Side-chain swaps in a minibinder against a Vibrio aldolase

The site considered here on 2,4-dihydroxyhept-2-ene-1,7-dioic acid aldolase from Vibrio poses a problem of mixed chemistry. Its largely helical surface places aromatic and aliphatic groups among histidines, serines and charged side chains, so a binder has to cover nonpolar surface without leaving polar groups buried and unpaired. Every structure and outcome described here is computed rather than measured.

The target sequence is: MEKYTVIHSEHVSKYLVVLCRHFARKVEANWDDENGEVHFPMGKAYMRADGTTNTLTIRCTAEDEHKVNGVISIIDSHVNMFSRREALELSWQTT

The starting design, a three-helix minibinder of 64 residues, is: MSEEGLSEEEREVRRFVKDMLKDAFRYVAKNPERYRRAARIIKNGDFMREVVLEALKEAEEEEQ

Computed backbone of the complex, before any changes:
Amino acid sequence: MEKYTVIHSEHVSKYLVVLCRHFARKVEANWDDENGEVHFPMGKAYMRADGTTNTLTIRCTAEDEHKVNGVISIIDSHVNMFSRREALELSWQTT
Amino acid sequence: MSEEGLSEEEREVRRFVKDMLKDAFRYVAKNPERYRRAARIIKNGDFMREVVLEALKEAEEEEQ
């Protein structure tokens, strides 16, 4: 099961790094300026920042819909910690 | 909390998500913004409403 969202911002690499670094305090995470991978107990989040298109794509994968919605809720609740003056509204799509 | 009928795995998922939501809600400086964020998250699935409300309640209680 996979759901994804695309965020548009000039700060997408920063958002990726801040999110991954924050989650790394509690779970396994690996990242650089363009790619991130976060391993939650119930699923995974994959992030790609593209500075050419100014997009951050976040793909959440899990065994079933309940688990993927849990991953999504975690991401959705944290995404605005670093965008204080840039309101981000996420729309999640099923692949 | 009506967790009857949930598998052990489902209960562990709910608990983990709740703990992470509490972390996010502690970052919110104003109560109205905390509730706006909670309302947005509730749209992510039926079980999310109970988890979000529990996380809000616990975050507020722990701030006393």

The first candidate makes the swap F47W in the binder loop before helix 3, where Phe47 only grazes target His66. Incorporating F47W is predicted to boost affinity, and this design becomes the running best. Trp47 rests against target His66 and Gly70, suggesting that the larger indole reaches surface left open by glycine's lack of a side chain. Elsewhere, binder Asp23 gains a hydrogen bond to target His78.

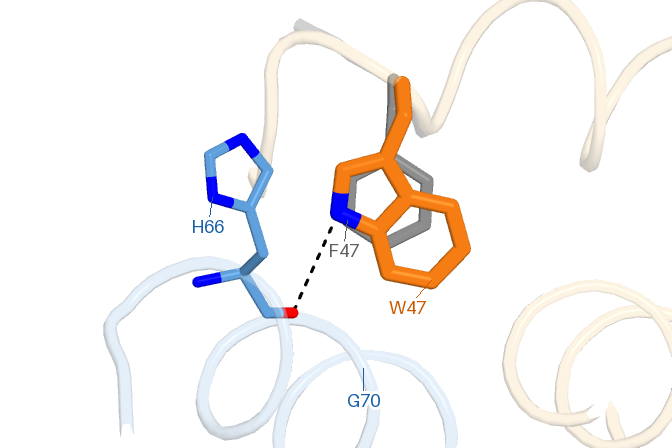
F47W beside target His66 and Gly70, with the old side chain gray, the new one orange and target residues blue. Each close-up shows one of several predicted models, with close polar atoms joined by dashes; the text goes by what most predictions agree on, which may be fewer bonds.

The next candidate is E9M+A24E, in helix 1. Binder Glu9 forms a salt bridge with target Lys67 near the like-charged target Glu63, while binder Ala24 lies against target Ser77 and His78. The pair is expected to weaken the complex greatly and is discarded. No reliable binding arrangement emerges. Removing the salt bridge and crowding a carboxylate into alanine's space are both plausible causes, but they cannot be separated here.

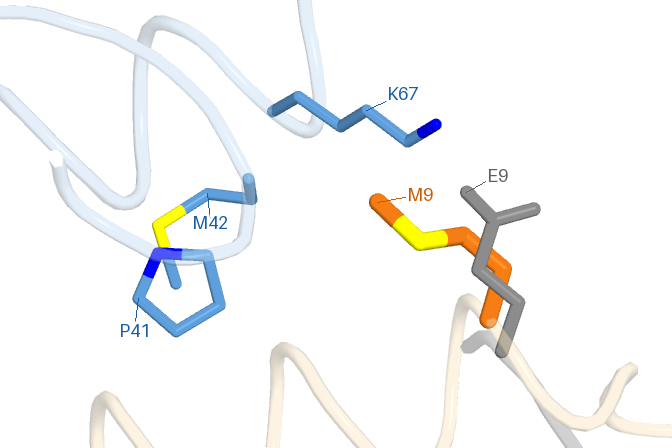
E9M with target Pro41, Met42 and Lys67, the variant overlaid on the earlier design's pose.

E9D+E33M shortens the binder acid that pairs with target Lys67 and replaces Glu33, a helix 2 residue without a persistent target contact. If we introduce these swaps, what we see in the prediction is far looser binding, so the running best stands. The binder cannot be placed with confidence. Aspartate keeps the charge but may reach the lysine poorly, although the new methionine could equally be responsible.

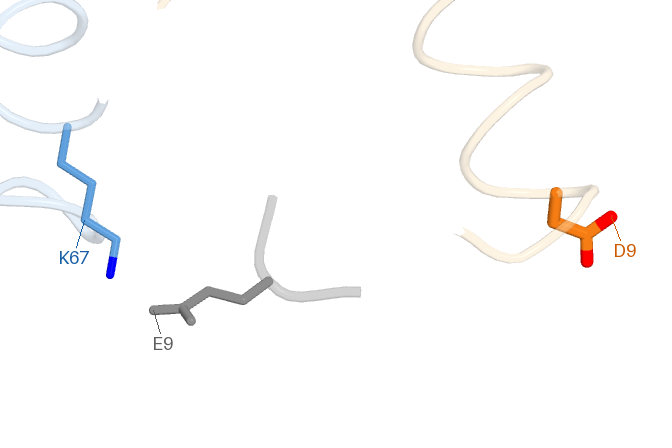
E9D with target Lys67, the variant overlaid on the earlier design's pose.

V52G removes a side chain from binder helix 3, where Val52 has no lasting contact with the target. Under V52G, predicted affinity goes down, and the candidate is set aside. Gly52 does not engage the target either, but binder Asn44 loses its hydrogen bonds to target Asn69 and Ser73. Any effect is probably indirect and may depend on the surrounding sequence.

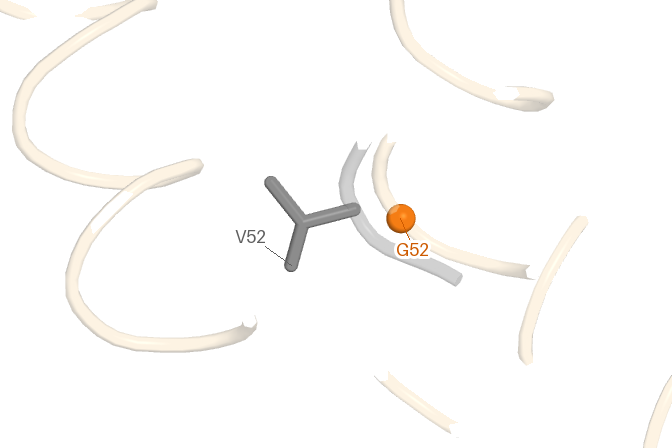
V52G in the binder, with no target residue near enough to be drawn.

A24Y puts a phenol ring where the methyl of binder Ala24 meets target Ser77 and His78. This swap in the binder greatly weakens modelled binding and is dropped. The prediction settles on no trustworthy pose. Because the swap comes alone, the loss belongs to this position, and the likely explanation is that tyrosine is too bulky for so close an approach between helices.

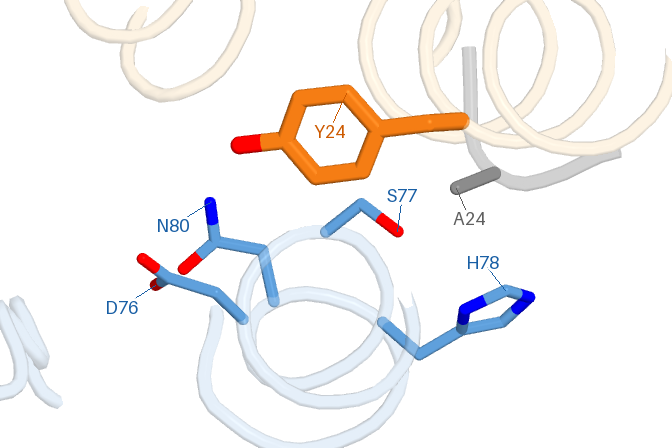
A24Y with target Asp76, Ser77, His78 and Asn80, the variant overlaid on the earlier design's pose.

V28A+G45L alters binder Val28, which has no regular target partner, and loop residue Gly45, which brushes target Asn69. Incorporating both is predicted to raise affinity, and they join F47W in the running best. Ala28 stays out of the interface, whereas Leu45 settles against target Ser73 and binder Asp19 gains a salt bridge to target Lys26. Binder Asp23 loses its hydrogen bonds to target His22 and His78. Extra surface covered by leucine may help, but neither swap is tested alone.

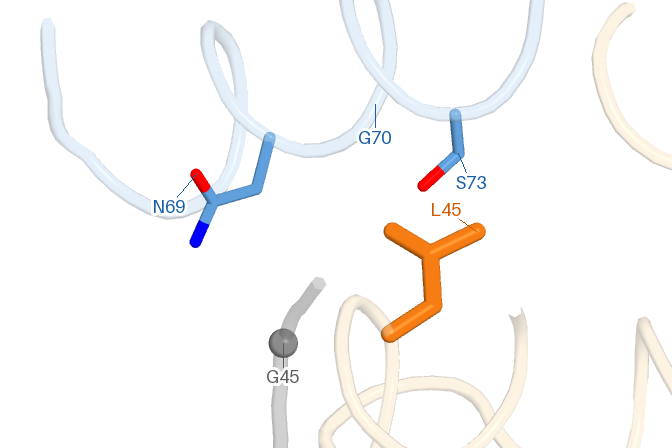
G45L with target Asn69, Gly70 and Ser73.

N31D+V52G combines a new acid in a binder loop with the glycine swap tried earlier. Neither Asn31 nor Val52 touches the target consistently. The combination is expected to strengthen the complex, and both swaps are carried forward. The new residues also lack steady contacts, but binder Leu21 and Ile41 now meet target Ser73, and binder Arg36 pairs with target Glu89. The binder may be sitting differently. Since V52G alone is unfavorable in an earlier background, its effect may depend on context or be outweighed by N31D.

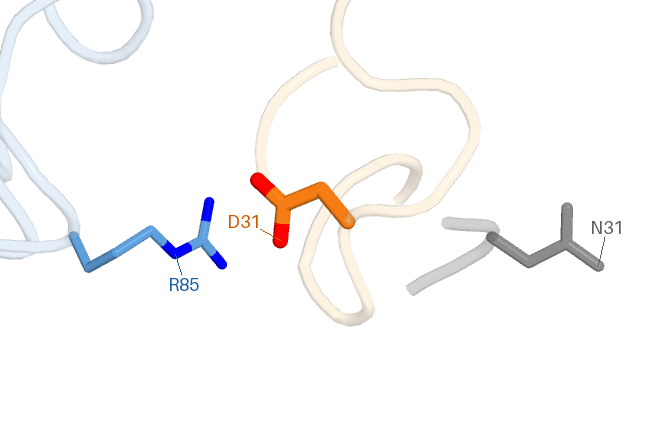
N31D with target Arg85, the old binder overlaid on the new pose.

M48Y replaces a methionine in binder helix 3 that leans on target His66. If we introduce M48Y, the computed result is tighter binding, and the running best takes it up. Tyr48 lies across target His66, Asn69, Gly70 and Ser73, and hydrogen bonds to both the backbone and the side chain of that histidine. A flat ring tipped with a hydroxyl seems well suited to this partly polar patch. Binder Asp23 also recovers its hydrogen bonds to target His22 and His78.

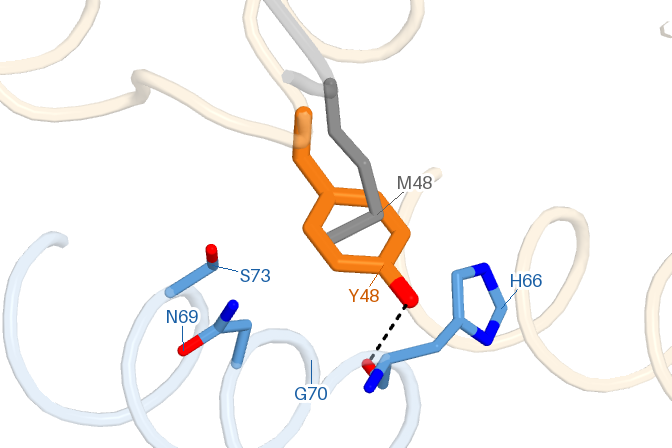
M48Y with target His66, Asn69, Gly70 and Ser73, the old binder overlaid on the new pose.

V13F+Y48M enlarges binder Val13, which touches target Met42, and exchanges the tyrosine bonded to target His66 for the original methionine. Under these swaps, predicted affinity falls sharply, and neither is kept. Phe13 reaches target Met42, His66, Lys67 and Gly70, while Met48 holds no stable contact. The phenyl ring thus takes over part of the tyrosine's patch without a hydroxyl to offer. The preceding candidate suggests that losing Tyr48 explains some of the fall, and bulk at binder position 13 may add to it.

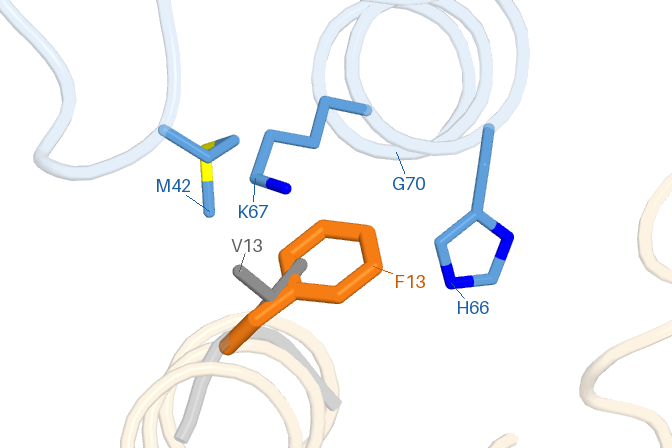
V13F with target Met42, His66, Lys67 and Gly70.

A29V adds a branched side chain in the loop after binder helix 1, where Ala29 has no sustained target contact. This swap greatly weakens modelled binding, leaving the running best unchanged. Val29 remains off the interface. Binder Arg34 comes against target Met81 but also nears the like-charged target Arg84, and the links from binder Asp19 to target Lys26 and from binder Asn44 to target Asp76 disappear. A loop adjustment may worsen charge pairing in this background.

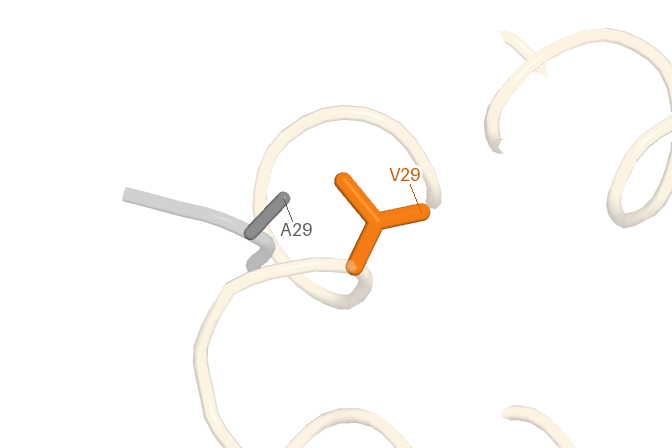
A29V in the binder, with no target residue within drawing distance.

V51I+E63A changes binder Val51 and Glu63, both in helix 3 and neither in steady contact with the target. Incorporating the pair is predicted to boost affinity, making it the running best. Ile51 and Ala63 acquire no target partners, and some polar interactions are lost, including a salt bridge between binder Asp31 and target Arg84. The contacts do not explain the improvement.

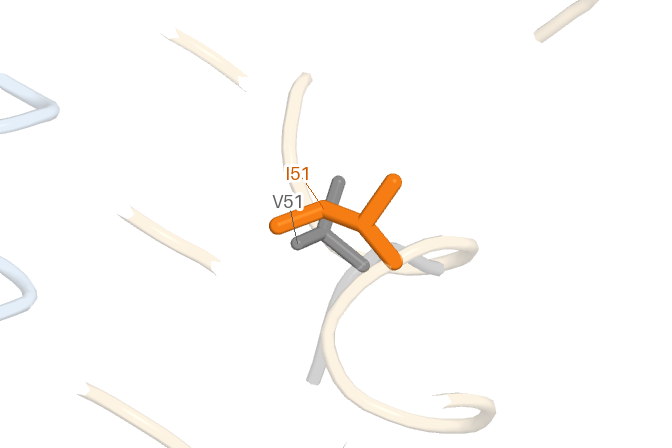
V51I in the binder, with no target residue close enough to show.

Y27F removes the hydroxyl from binder Tyr27, whose ring lies on target Met81. The swap is expected to weaken the complex severely and is not retained. Phe27 still lies on that methionine, so the contacts offer no clear cause. Tyr27 does hydrogen bond to the backbone of target Met81 in an earlier design, which hints at a polar role, but that bond is already absent from the running best.

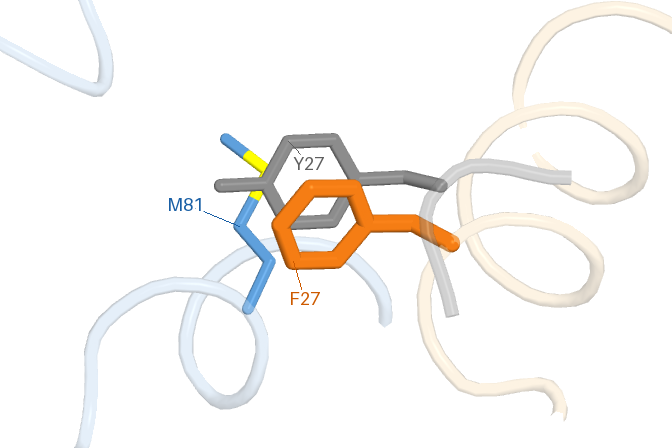
Y27F with target Met81.

A24N places a small amide where binder Ala24 sits against target Ser77 and His78. If we introduce A24N, the prediction is much looser binding, so alanine stays. Asn24 keeps those neighbors and adds a hydrogen bond to the backbone of target Ser77, but binder Asp23 loses its bond to target His78. Together with the tyrosine and glutamate candidates, this suggests a tight spot where a new hydrogen bond cannot pay for added bulk.

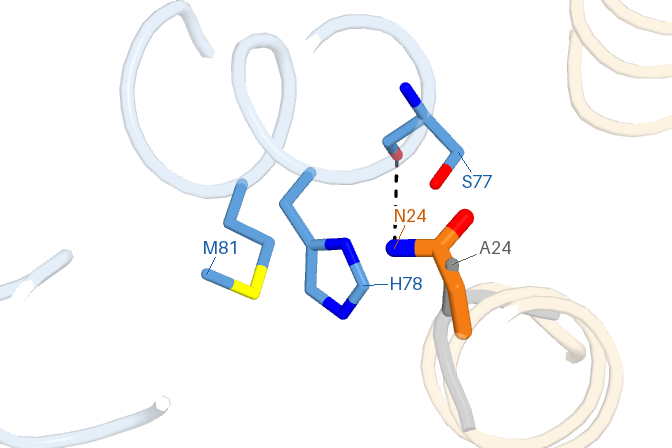
A24N with target Ser77, His78 and Met81.

A29V is now made on the running best that carries V51I+E63A, where binder Ala29 still has no regular target contact. Under A29V, predicted affinity goes up, and the swap is kept. Val29 itself makes no lasting contact. Binder Arg34 again meets target Met81, this time hydrogen bonding to its backbone with no new approach to target Arg84, and binder Arg37 reaches target Ala87. The opposite outcomes of the same swap suggest that this loop acts through the placement of helix 2, in a way that depends on the rest of the binder.

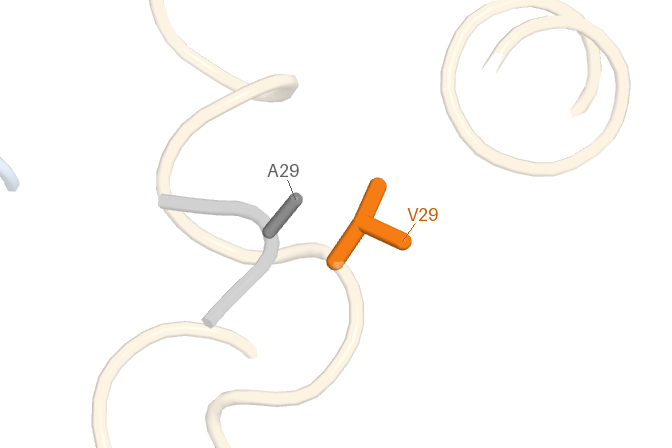
A29V in the binder, with no target residue near enough to appear.

E9K reverses the charge of binder Glu9, which is paired with target Lys67 and close to target Glu63. This swap greatly weakens computed binding and is rejected. Lys9 merely skims target Pro41, losing the salt bridge without forming one to the nearby glutamate. Further along helix 1, binder Phe16 leaves target Met42 and binder Val17 leaves target Gly70. Attraction to the target lysine appears to matter more than repulsion from the neighboring acid.

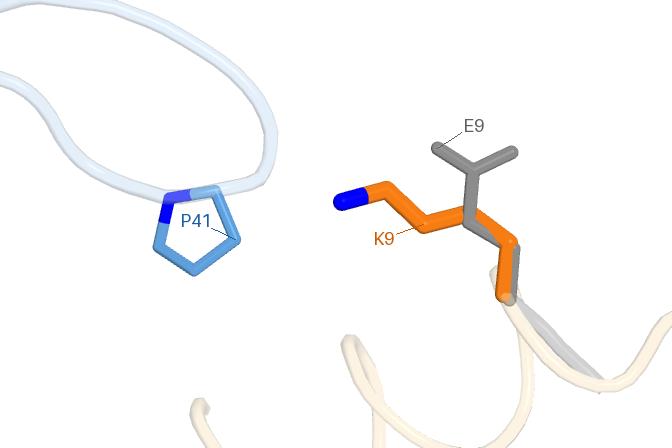
E9K with target Pro41, the old binder overlaid on the new pose.

R40Q neutralizes Arg40 in binder helix 2, which hydrogen bonds to target Asn80 and forms a salt bridge with target Glu89. Incorporating R40Q is predicted to leave affinity about the same, and the running best keeps arginine. Gln40 maintains none of those contacts. They may contribute little overall, as is common when water competes for exposed charged groups.

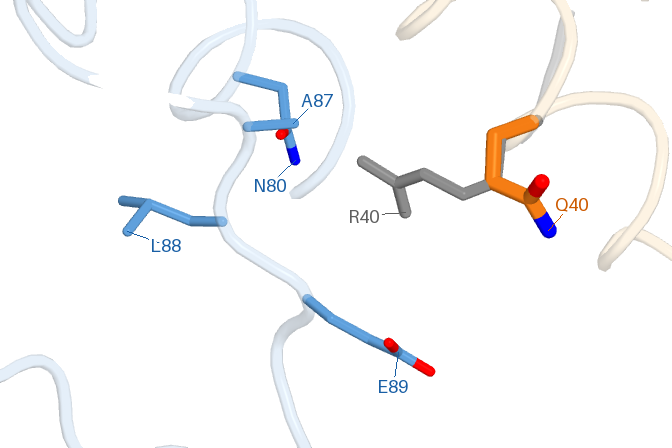
R40Q with target Asn80, Ala87, Leu88 and Glu89.

M20S shortens Met20 in binder helix 1, which nestles among target Phe23, Lys26 and Ile74. The swap is expected to leave the strength of the complex roughly unchanged and is not adopted. Ser20 touches only target Ile74. Binder Arg34 gains a hydrogen bond to the backbone of target Ser83, while binder Asp23 loses its bond to target His78. The contacts do not readily explain why the lost nonpolar packing costs so little.

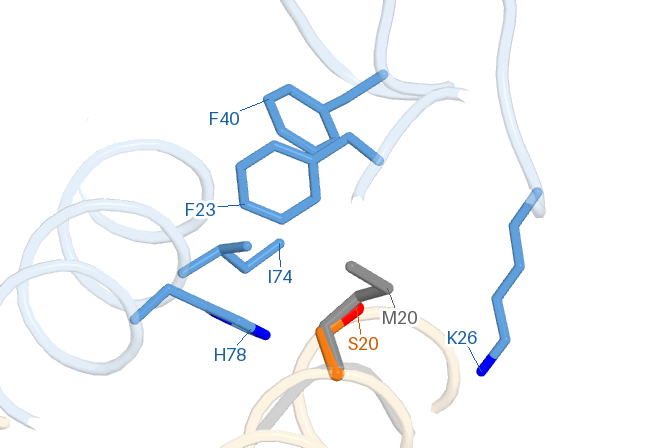
M20S with target Phe23, Lys26, Phe40, Ile74 and His78.

The best design overall carries V28A+A29V+N31D+G45L+F47W+M48Y+V51I+V52G+E63A. It is predicted to bind far better than the starting design, and its interface is modelled with confidence.

Its sequence is: MSEEGLSEEEREVRRFVKDMLKDAFRYAVKDPERYRRAARIIKNLDWYREIGLEALKEAEEEAQ

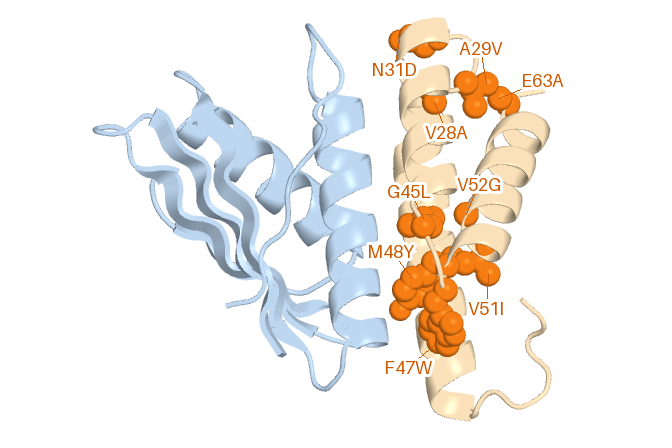
The whole final complex, with the target pale blue, the binder pale orange and side chains that differ from the start as orange spheres.

The predictions favor a binder whose first helix lays nonpolar side chains along the target, with polar partners around them. Binder Val13 and Phe16 meet target Met42, and the phenylalanine, which is never varied, also covers target Val27, Phe40, Pro41 and Ile74. Binder Asp19 and Asp23 pair with target Lys26. Among the positions tested on this helix, the preferences are glutamate at 9 facing target Lys67, a small alanine at 24 against target Ser77 and His78, and tyrosine at 27 over target Met81. Around target His66, the models favor large aromatics with polar groups, namely binder Trp47 and Tyr48. Arginines on binder helix 2 reach the stretch from target Asn80 to Glu89, although binder Arg40, like Met20, can be replaced at little predicted cost.

The predictions argue against a positive charge at binder position 9, larger side chains at 24, removal of the hydroxyl at 27, and giving up Tyr48 for a ring at 13. Swaps outside the interface, as at binder positions 29 and 52, fare differently from one background to another and are best judged in the sequence that will carry them.